# Interface replacements in a minibinder against a Cellulomonas NUDIX protein

A tryptophan on a helix near the C-terminus marks the binding site on this NUDIX domain-containing protein from Cellulomonas. The site also takes in strands rich in valine and leucine, and a glycine-containing loop that leads into another helix.

Target sequence: MPHVTNPQRGVRVSAHVLCLERGRALLTRRRGSHGLAWTLPGGPLDFGEGPADAARREVLQSTGFVVEVGALLGVDSSRGSGTAPIGRRGPTDLHLLKVVYAARVMGNLVVDDVTAWGSGAEWVDLGSLMDGRRVELVDTALAWAWSAVPV

Starting binder sequence: MREVRRSHRVRRSSDLSDDEAYALAAALLRELKRQGRDDDPFVRSLLDHVEEYDAQGRPRFGEPELSEEEIRRFRRFLDSYFDRHFDAAR

Computed backbone of the complex, before any changes:
Amino acid sequence: MPHVTNPQRGVRVSAHVLCLERGRALLTRRRGSHGLAWTLPGGPLDFGEGPADAARREVLQSTGFVVEVGALLGVDSSRGSGTAPIGRRGPTDLHLLKVVYAARVMGNLVVDDVTAWGSGAEWVDLGSLMDGRRVELVDTALAWAWSAVPV
Amino acid sequence: MREVRRSHRVRRSSDLSDDEAYALAAALLRELKRQGRDDDPFVRSLLDHVEEYDAQGRPRFGEPELSEEEIRRFRRFLDSYFDRHFDAAR
């Protein structure tokens, strides 16, 4: 066996939703070293959990909304070191799969206090979004949703 | 951090490495089982394989020990999933 190990080798799957309502998207804020940026509600799968179930659970946890998960908009595959410490990177250490579904809010059955977890969930006007900081996944998902319109 | 620098849209199972294809297929198969939608013999045979690997702790380390035939079957499942779920909007 090769004596070189890739301890970060693996695949991590996360699931997200794009909820669009007449020019607004349901978004949450991601905290990072560059400040706050808009991102899609979602997160990593629990072991044994399917992507649609994970997306619904993460949306409920981060926004307080119950959603119906619909069509698959796309899967984003990226490769990189992820969060590896300095000096611990490899070229193919971690594969990150982000599964994005279209979804529809079914109502606020949990609370109208959607910000109870401090996630900063909001319906964000798409026009204003273009002027704001956001993670790439937001733009990617919007492009997928637009290109999914059938002929 | 550079996890988004080399991203691409997956449209077919061939856009995925073997490790990625197995991970996604396994997740979707487990979801089908949770939903009671695993009656299809093809789905059952793949799910049985996934459950055996889960019990053995394989292949979670990015080293799939799947034969070319086995991974092709998982990829066939994924392509069927993509066809159904992407085409729902078309």

All structures are computed, and each stated effect on binding comes from a calculated assessment of the interface rather than from a measurement.

In the starting 90-residue binder, H8 and V10 pair their backbones with target S77 and V75. Binder helix 1 runs from target V11 to P51, while helix 3 lies beside target L72. Each mutant is compared with the reference, the best design at that point. Residues belong to the binder unless labelled as the target's.

## The helices and their flanking loops

R30Y/F61P/H85N is predicted to be beneficial. Y30 rests against target G48 as the arginine does, and N85 preserves the histidine's contact with target L72. P61 gives up a marginal contact with target R9. In the shifted pose, H8, E31 and D54 gain contacts with target S77, P51 and F47, respectively, while E31 loses its hydrogen bond to the backbone of target D53. The gain may come from this reseating, but no single replacement can be credited. All three enter the reference.

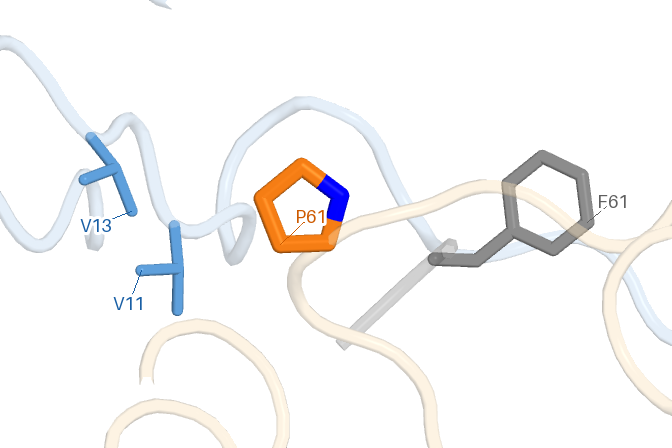
F61P near target V11 and V13, with the old binder laid onto the new pose (old side chain gray, new side chain orange, target residues blue). Dashes in these pictures mark polar contacts in a single prediction; some don't hold up in repeat predictions, and the text doesn't count them.

Y81M is predicted to be strongly deleterious and is discarded. The tyrosine of helix 3 only grazes target L72 and Y101 in the reference, and methionine makes no lasting contact. So small a loss does not explain the size of the effect. Because the pose moves, the ring may help position the helix.

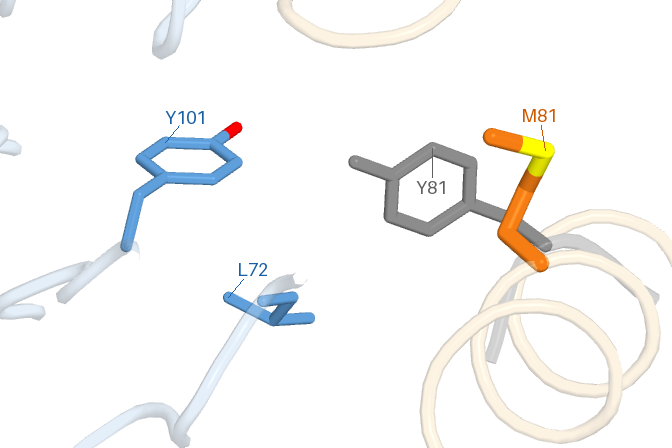
Y81M beside target L72 and Y101.

D19E is predicted to be neutral, leaving the reference unchanged. Although the pose shifts, either acid on helix 1 merely brushes target R9 and V11, so the longer reach of glutamate appears to add nothing.

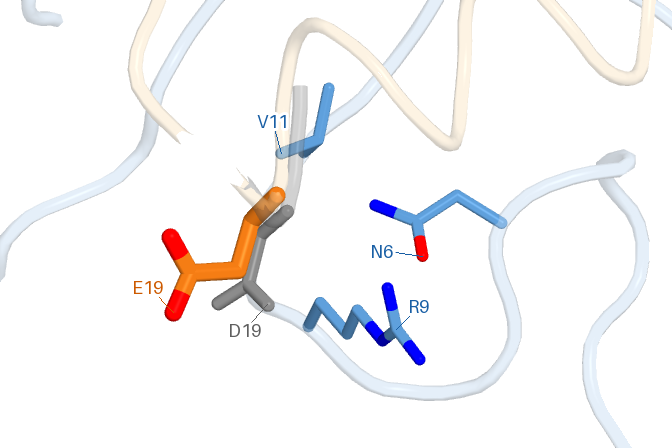
D19E with target N6, R9 and V11.

## The terminal segments along the target strands

With V10L, predicted affinity is lower. Leucine still touches target V75 but loses valine's backbone hydrogen bond to it, and H8 loses both its pairing and its packing with target S77. Hydrogen bonds form elsewhere in the shifted pose, from E31, Y81 and N85 to target D53, Y101 and L72, without compensating. Valine, which is retained, is β-branched and probably better supports the extended backbone needed along a strand edge.

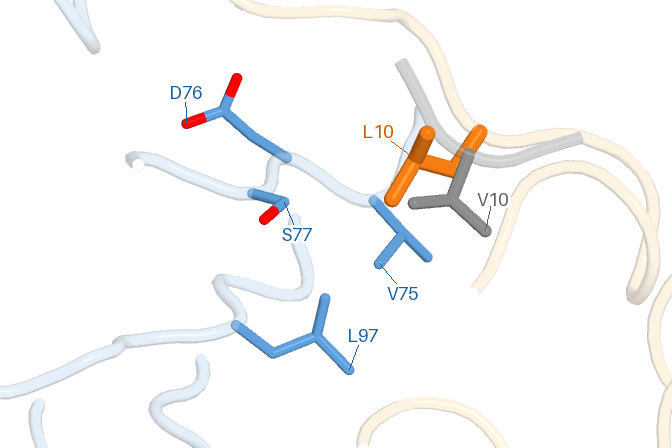
V10L with target V75, D76, S77 and L97.

R2L/E3Y/S7T is inferior by the score and is set aside. L2 and Y3 add only glancing contacts, the former with target T83 and the latter with target G80, G82 and L94. T7 stays against target S78 but lacks the serine's hydrogen bond to target D76. That loss may contribute, although the accompanying replacements and a change of pose obscure the cause.

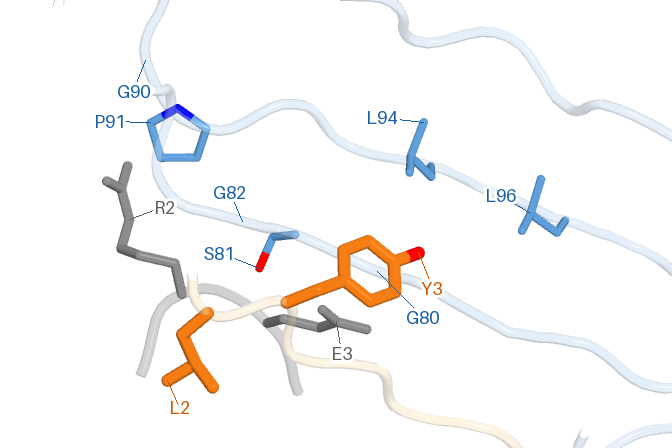
R2L and E3Y near target G80, S81, G82 and L94.

D87V is predicted to strengthen binding and is carried forward. The aspartate has no stable partner, whereas valine nestles against target A71, L73 and A148 and forms a backbone hydrogen bond with target L72. N85 releases target L72 as the pose adjusts. A small nonpolar side chain plausibly suits this patch because it covers hydrophobic surface without the cost of burying a charge.

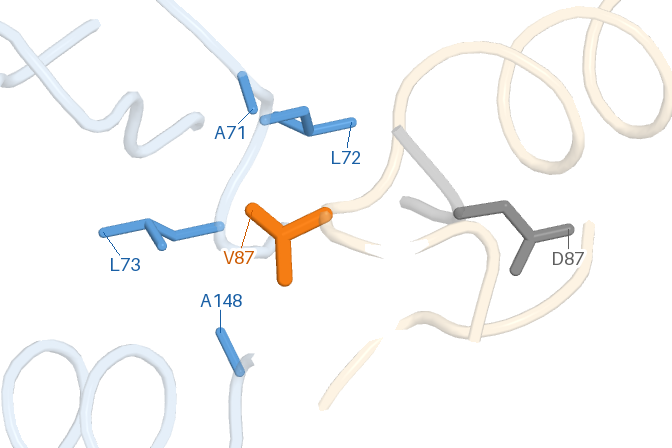
D87V among target A71, L72, L73 and A148, with the old binder laid onto the new pose.

H8F/D39S/V87D is predicted to weaken binding, so the reference stands. F8 keeps the backbone pairing with target S77 and also reaches target R79, while position 39 stays off the interface. In the altered pose R5 engages target S78 and R79. Restoring D87, however, removes the valine's contacts, the likeliest cause given the effect of D87V alone.

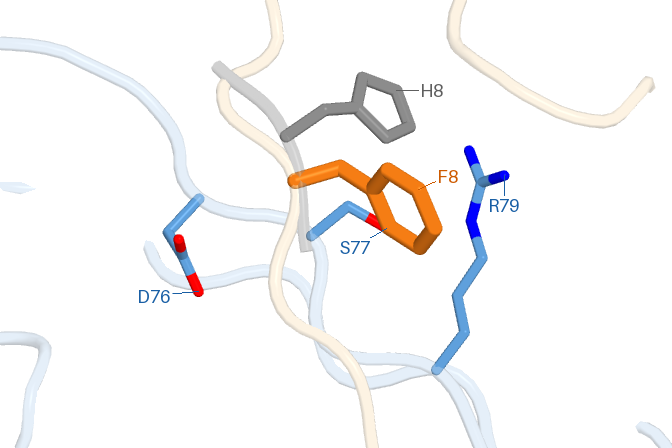
H8F with target D76, S77 and R79.

## The hydrophobic face and its charged rim

V4P/L28F/F86L is superior by the score and becomes the reference. On helix 1, F28 retains leucine's contact with target P51 and extends to target V99. L86 holds target L72 but relinquishes target L73 and G74, and P4 drops a faint contact with target E136. Elsewhere, F82 meets target V75 and R90 pairs its backbone with target S147, while V87 leaves target A71. The larger residue at 28 and the smaller one at 86 may together fit the nonpolar surface better, but their contributions are not separated.

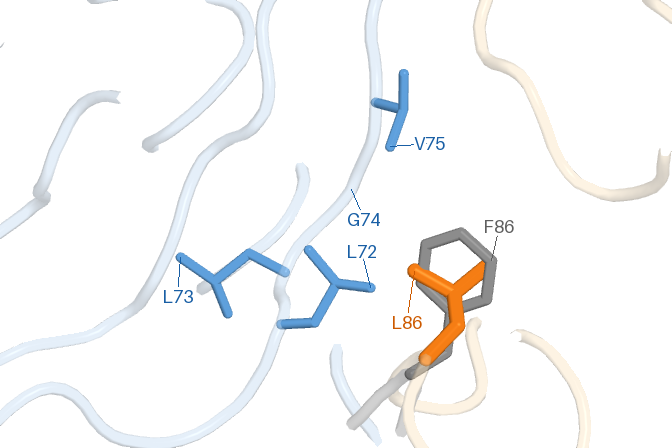
F86L against target L72, L73, G74 and V75.

R34A/Q56A/E65D leaves predicted affinity essentially unchanged and is not adopted. The salt bridges from R34 to target D53 and from E65 to target R9 both disappear, while position 56 has no persistent contact in either form. These ion pairs seem to contribute little, as is common where water competes for the charges.

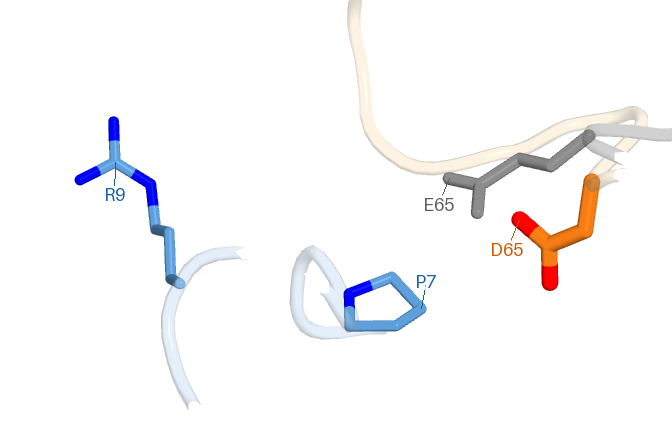
E65D near target P7 and R9.

F28W/Y30E/Y81L is predicted to destabilize the complex severely and is rejected. W28 keeps target P51, exchanges target V99 for L72, and hydrogen-bonds to target Y101. E30 scarcely reaches target G48, and L81 loses the tyrosine's light touch on target L72. The binder moves, separating F82, V87 and R90 from target V75, L73 and S147, respectively. The indole may be too bulky, but Y81M suggests that removing Y81 could by itself account for much of the penalty.

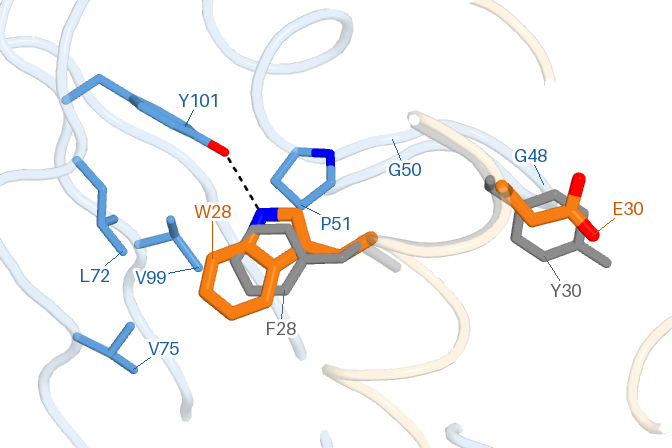
F28W and Y30E with target G48, P51, L72, V99 and Y101.

A27K is predicted to be deleterious, and alanine stays. Lysine maintains the contact with target P51 and adds target V13 and L45. All are nonpolar, so the extra contact probably comes at the price of crowding or of partly burying a charge without a partner.

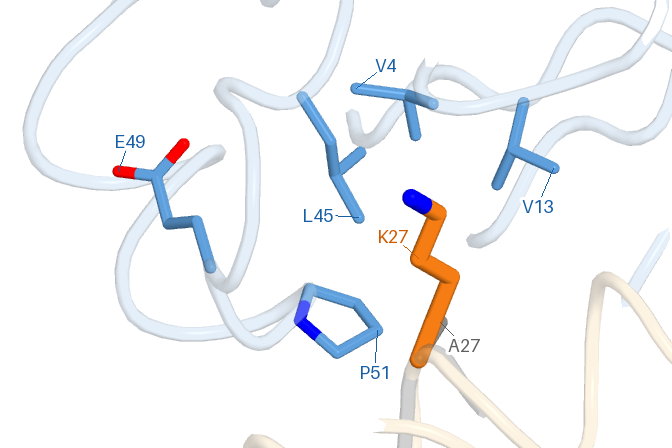
A27K among target V13, L45, E49 and P51.

R34A/R58L/E65D is level with the reference by the score and is not kept. The salt bridges to target D53 and R9 are again absent. D65 now lies against target H3, and L58 skims target F47, which the arginine does not steadily reach. E31 loses its contact with target G50 but also escapes the like charge of target D53. These peripheral changes may be small or may cancel.

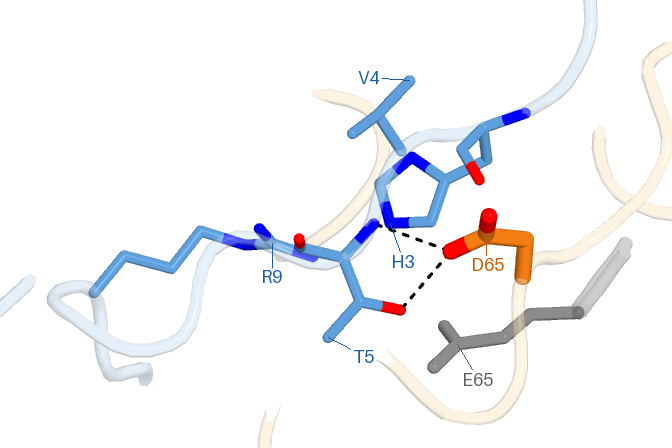
E65D with target H3, V4, T5 and R9.

Y53F/P59G/E65D is predicted to be neutral, and the reference is retained. Position 53 stays clear of the target, G59 lightly meets target F47, and D65 lacks the bridge to target R9. E63 gains contact with target V11, while R34 leans against target D53 near the like-charged target R56. The recurrence of E65D in neutral mutants suggests that the E65 bridge is dispensable, although the replacement is never tested alone.

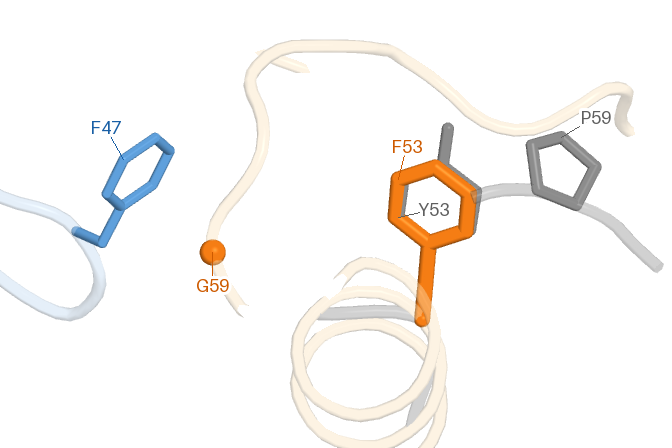
P59G and Y53F with target F47, the old binder being laid onto the new pose.

## The target's C-terminal helix and adjacent strand

R90Q has no appreciable effect on predicted affinity, and arginine is kept. Glutamine loses the contact with target V149 but preserves the backbone hydrogen bond to target S147. That bond needs no particular side chain, which may explain the tolerance.

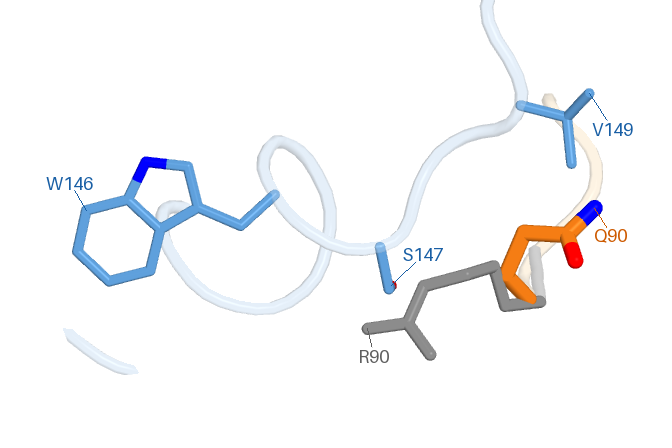
R90Q beside target W146, S147 and V149.

S7F/L24I/F28Y is far inferior by the score and is dropped. In the reference, S7 touches target S78, L24 covers target V75, and F28 spans target P51 and V99. The mutant cannot be placed reliably, so its contacts are unknown. Bulk at 7, β-branching within the helix at 24, and a hydroxyl in nonpolar surroundings at 28 are all possible causes.

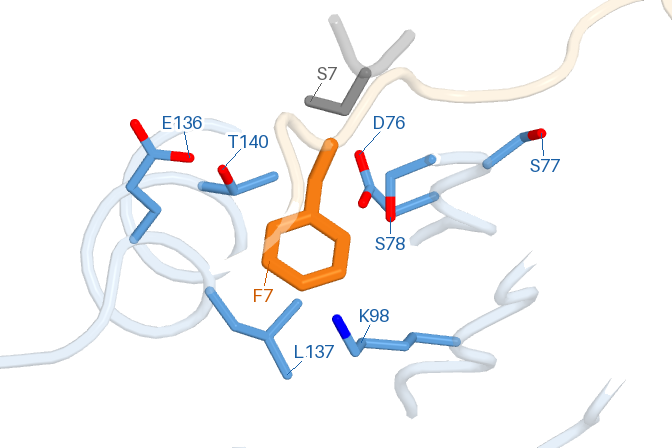
S7F near target D76, S77 and S78, with the mutant laid onto the earlier design's pose.

R9K/L24D/A89R is predicted to weaken binding greatly and is not carried forward. In the reference, binder R9 lies against target W144 and hydrogen-bonds to the backbone of target L73, while A89 only grazes target S147 and V149. The mutant's pose is too uncertain to assign new contacts. Putting a carboxylate where L24 meets target V75 is a plausible cause, though losing the flat guanidinium group beside the tryptophan may also matter.

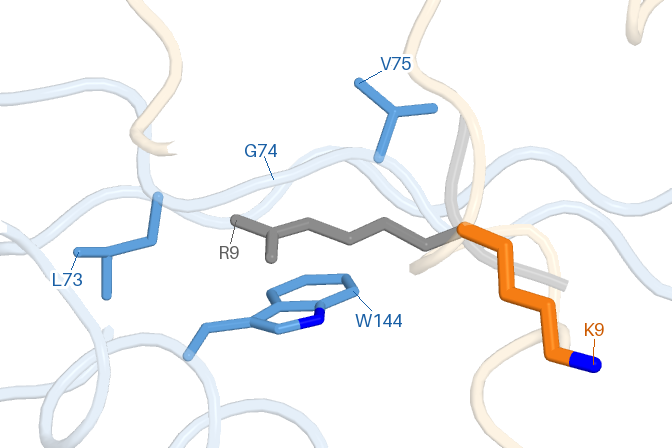
R9K near target L73, G74, V75 and W144, with the mutant laid onto the earlier design's pose.

## The assembled interface

The best design overall carries V4P/L28F/R30Y/F61P/H85N/F86L/D87V. It is far superior to the starting binder by the score, and its interface is predicted with confidence.

Final binder sequence: MREPRRSHRVRRSSDLSDDEAYALAAAFLYELKRQGRDDDPFVRSLLDHVEEYDAQGRPRPGEPELSEEEIRRFRRFLDSYFDRNLVAAR

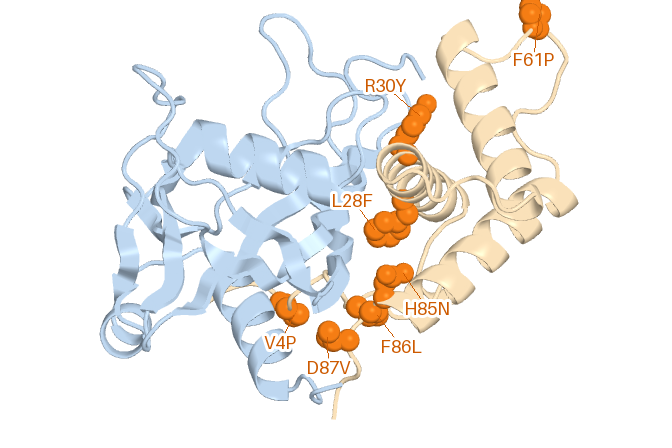
The final complex, with the target pale blue, the binder pale orange, and side chains that differ from the start as orange spheres.

The predictions favor a binder that pairs its backbone with the target at both ends of its chain. Near the N-terminus, H8 and V10 pair with target S77 and V75, with valine preferred to leucine at 10, and R9 rests on target W144. At the C-terminus, V87, A88 and R90 pair with target L72, V149 and S147. A small hydrophobic side chain at 87 is the one gain traced to a single replacement.

Between these segments, the favored designs present nonpolar residues to target P51, V75 and V99: alanine at 27, leucine at 24, and phenylalanine at 28 and 82. They also keep tyrosine at 81 despite its sparse contacts. E20 hydrogen-bonds to target S77 and H95, although it, like F82, is never varied.

The predictions disfavor lysine at 27, aspartate at 87 and removal of the ring at 81. Less certainly, because the evidence comes from combined replacements, they disfavor altering S7 or L24 and enlarging F28. Salt bridges at the rim and the side chain at 90 appear to matter little to predicted affinity.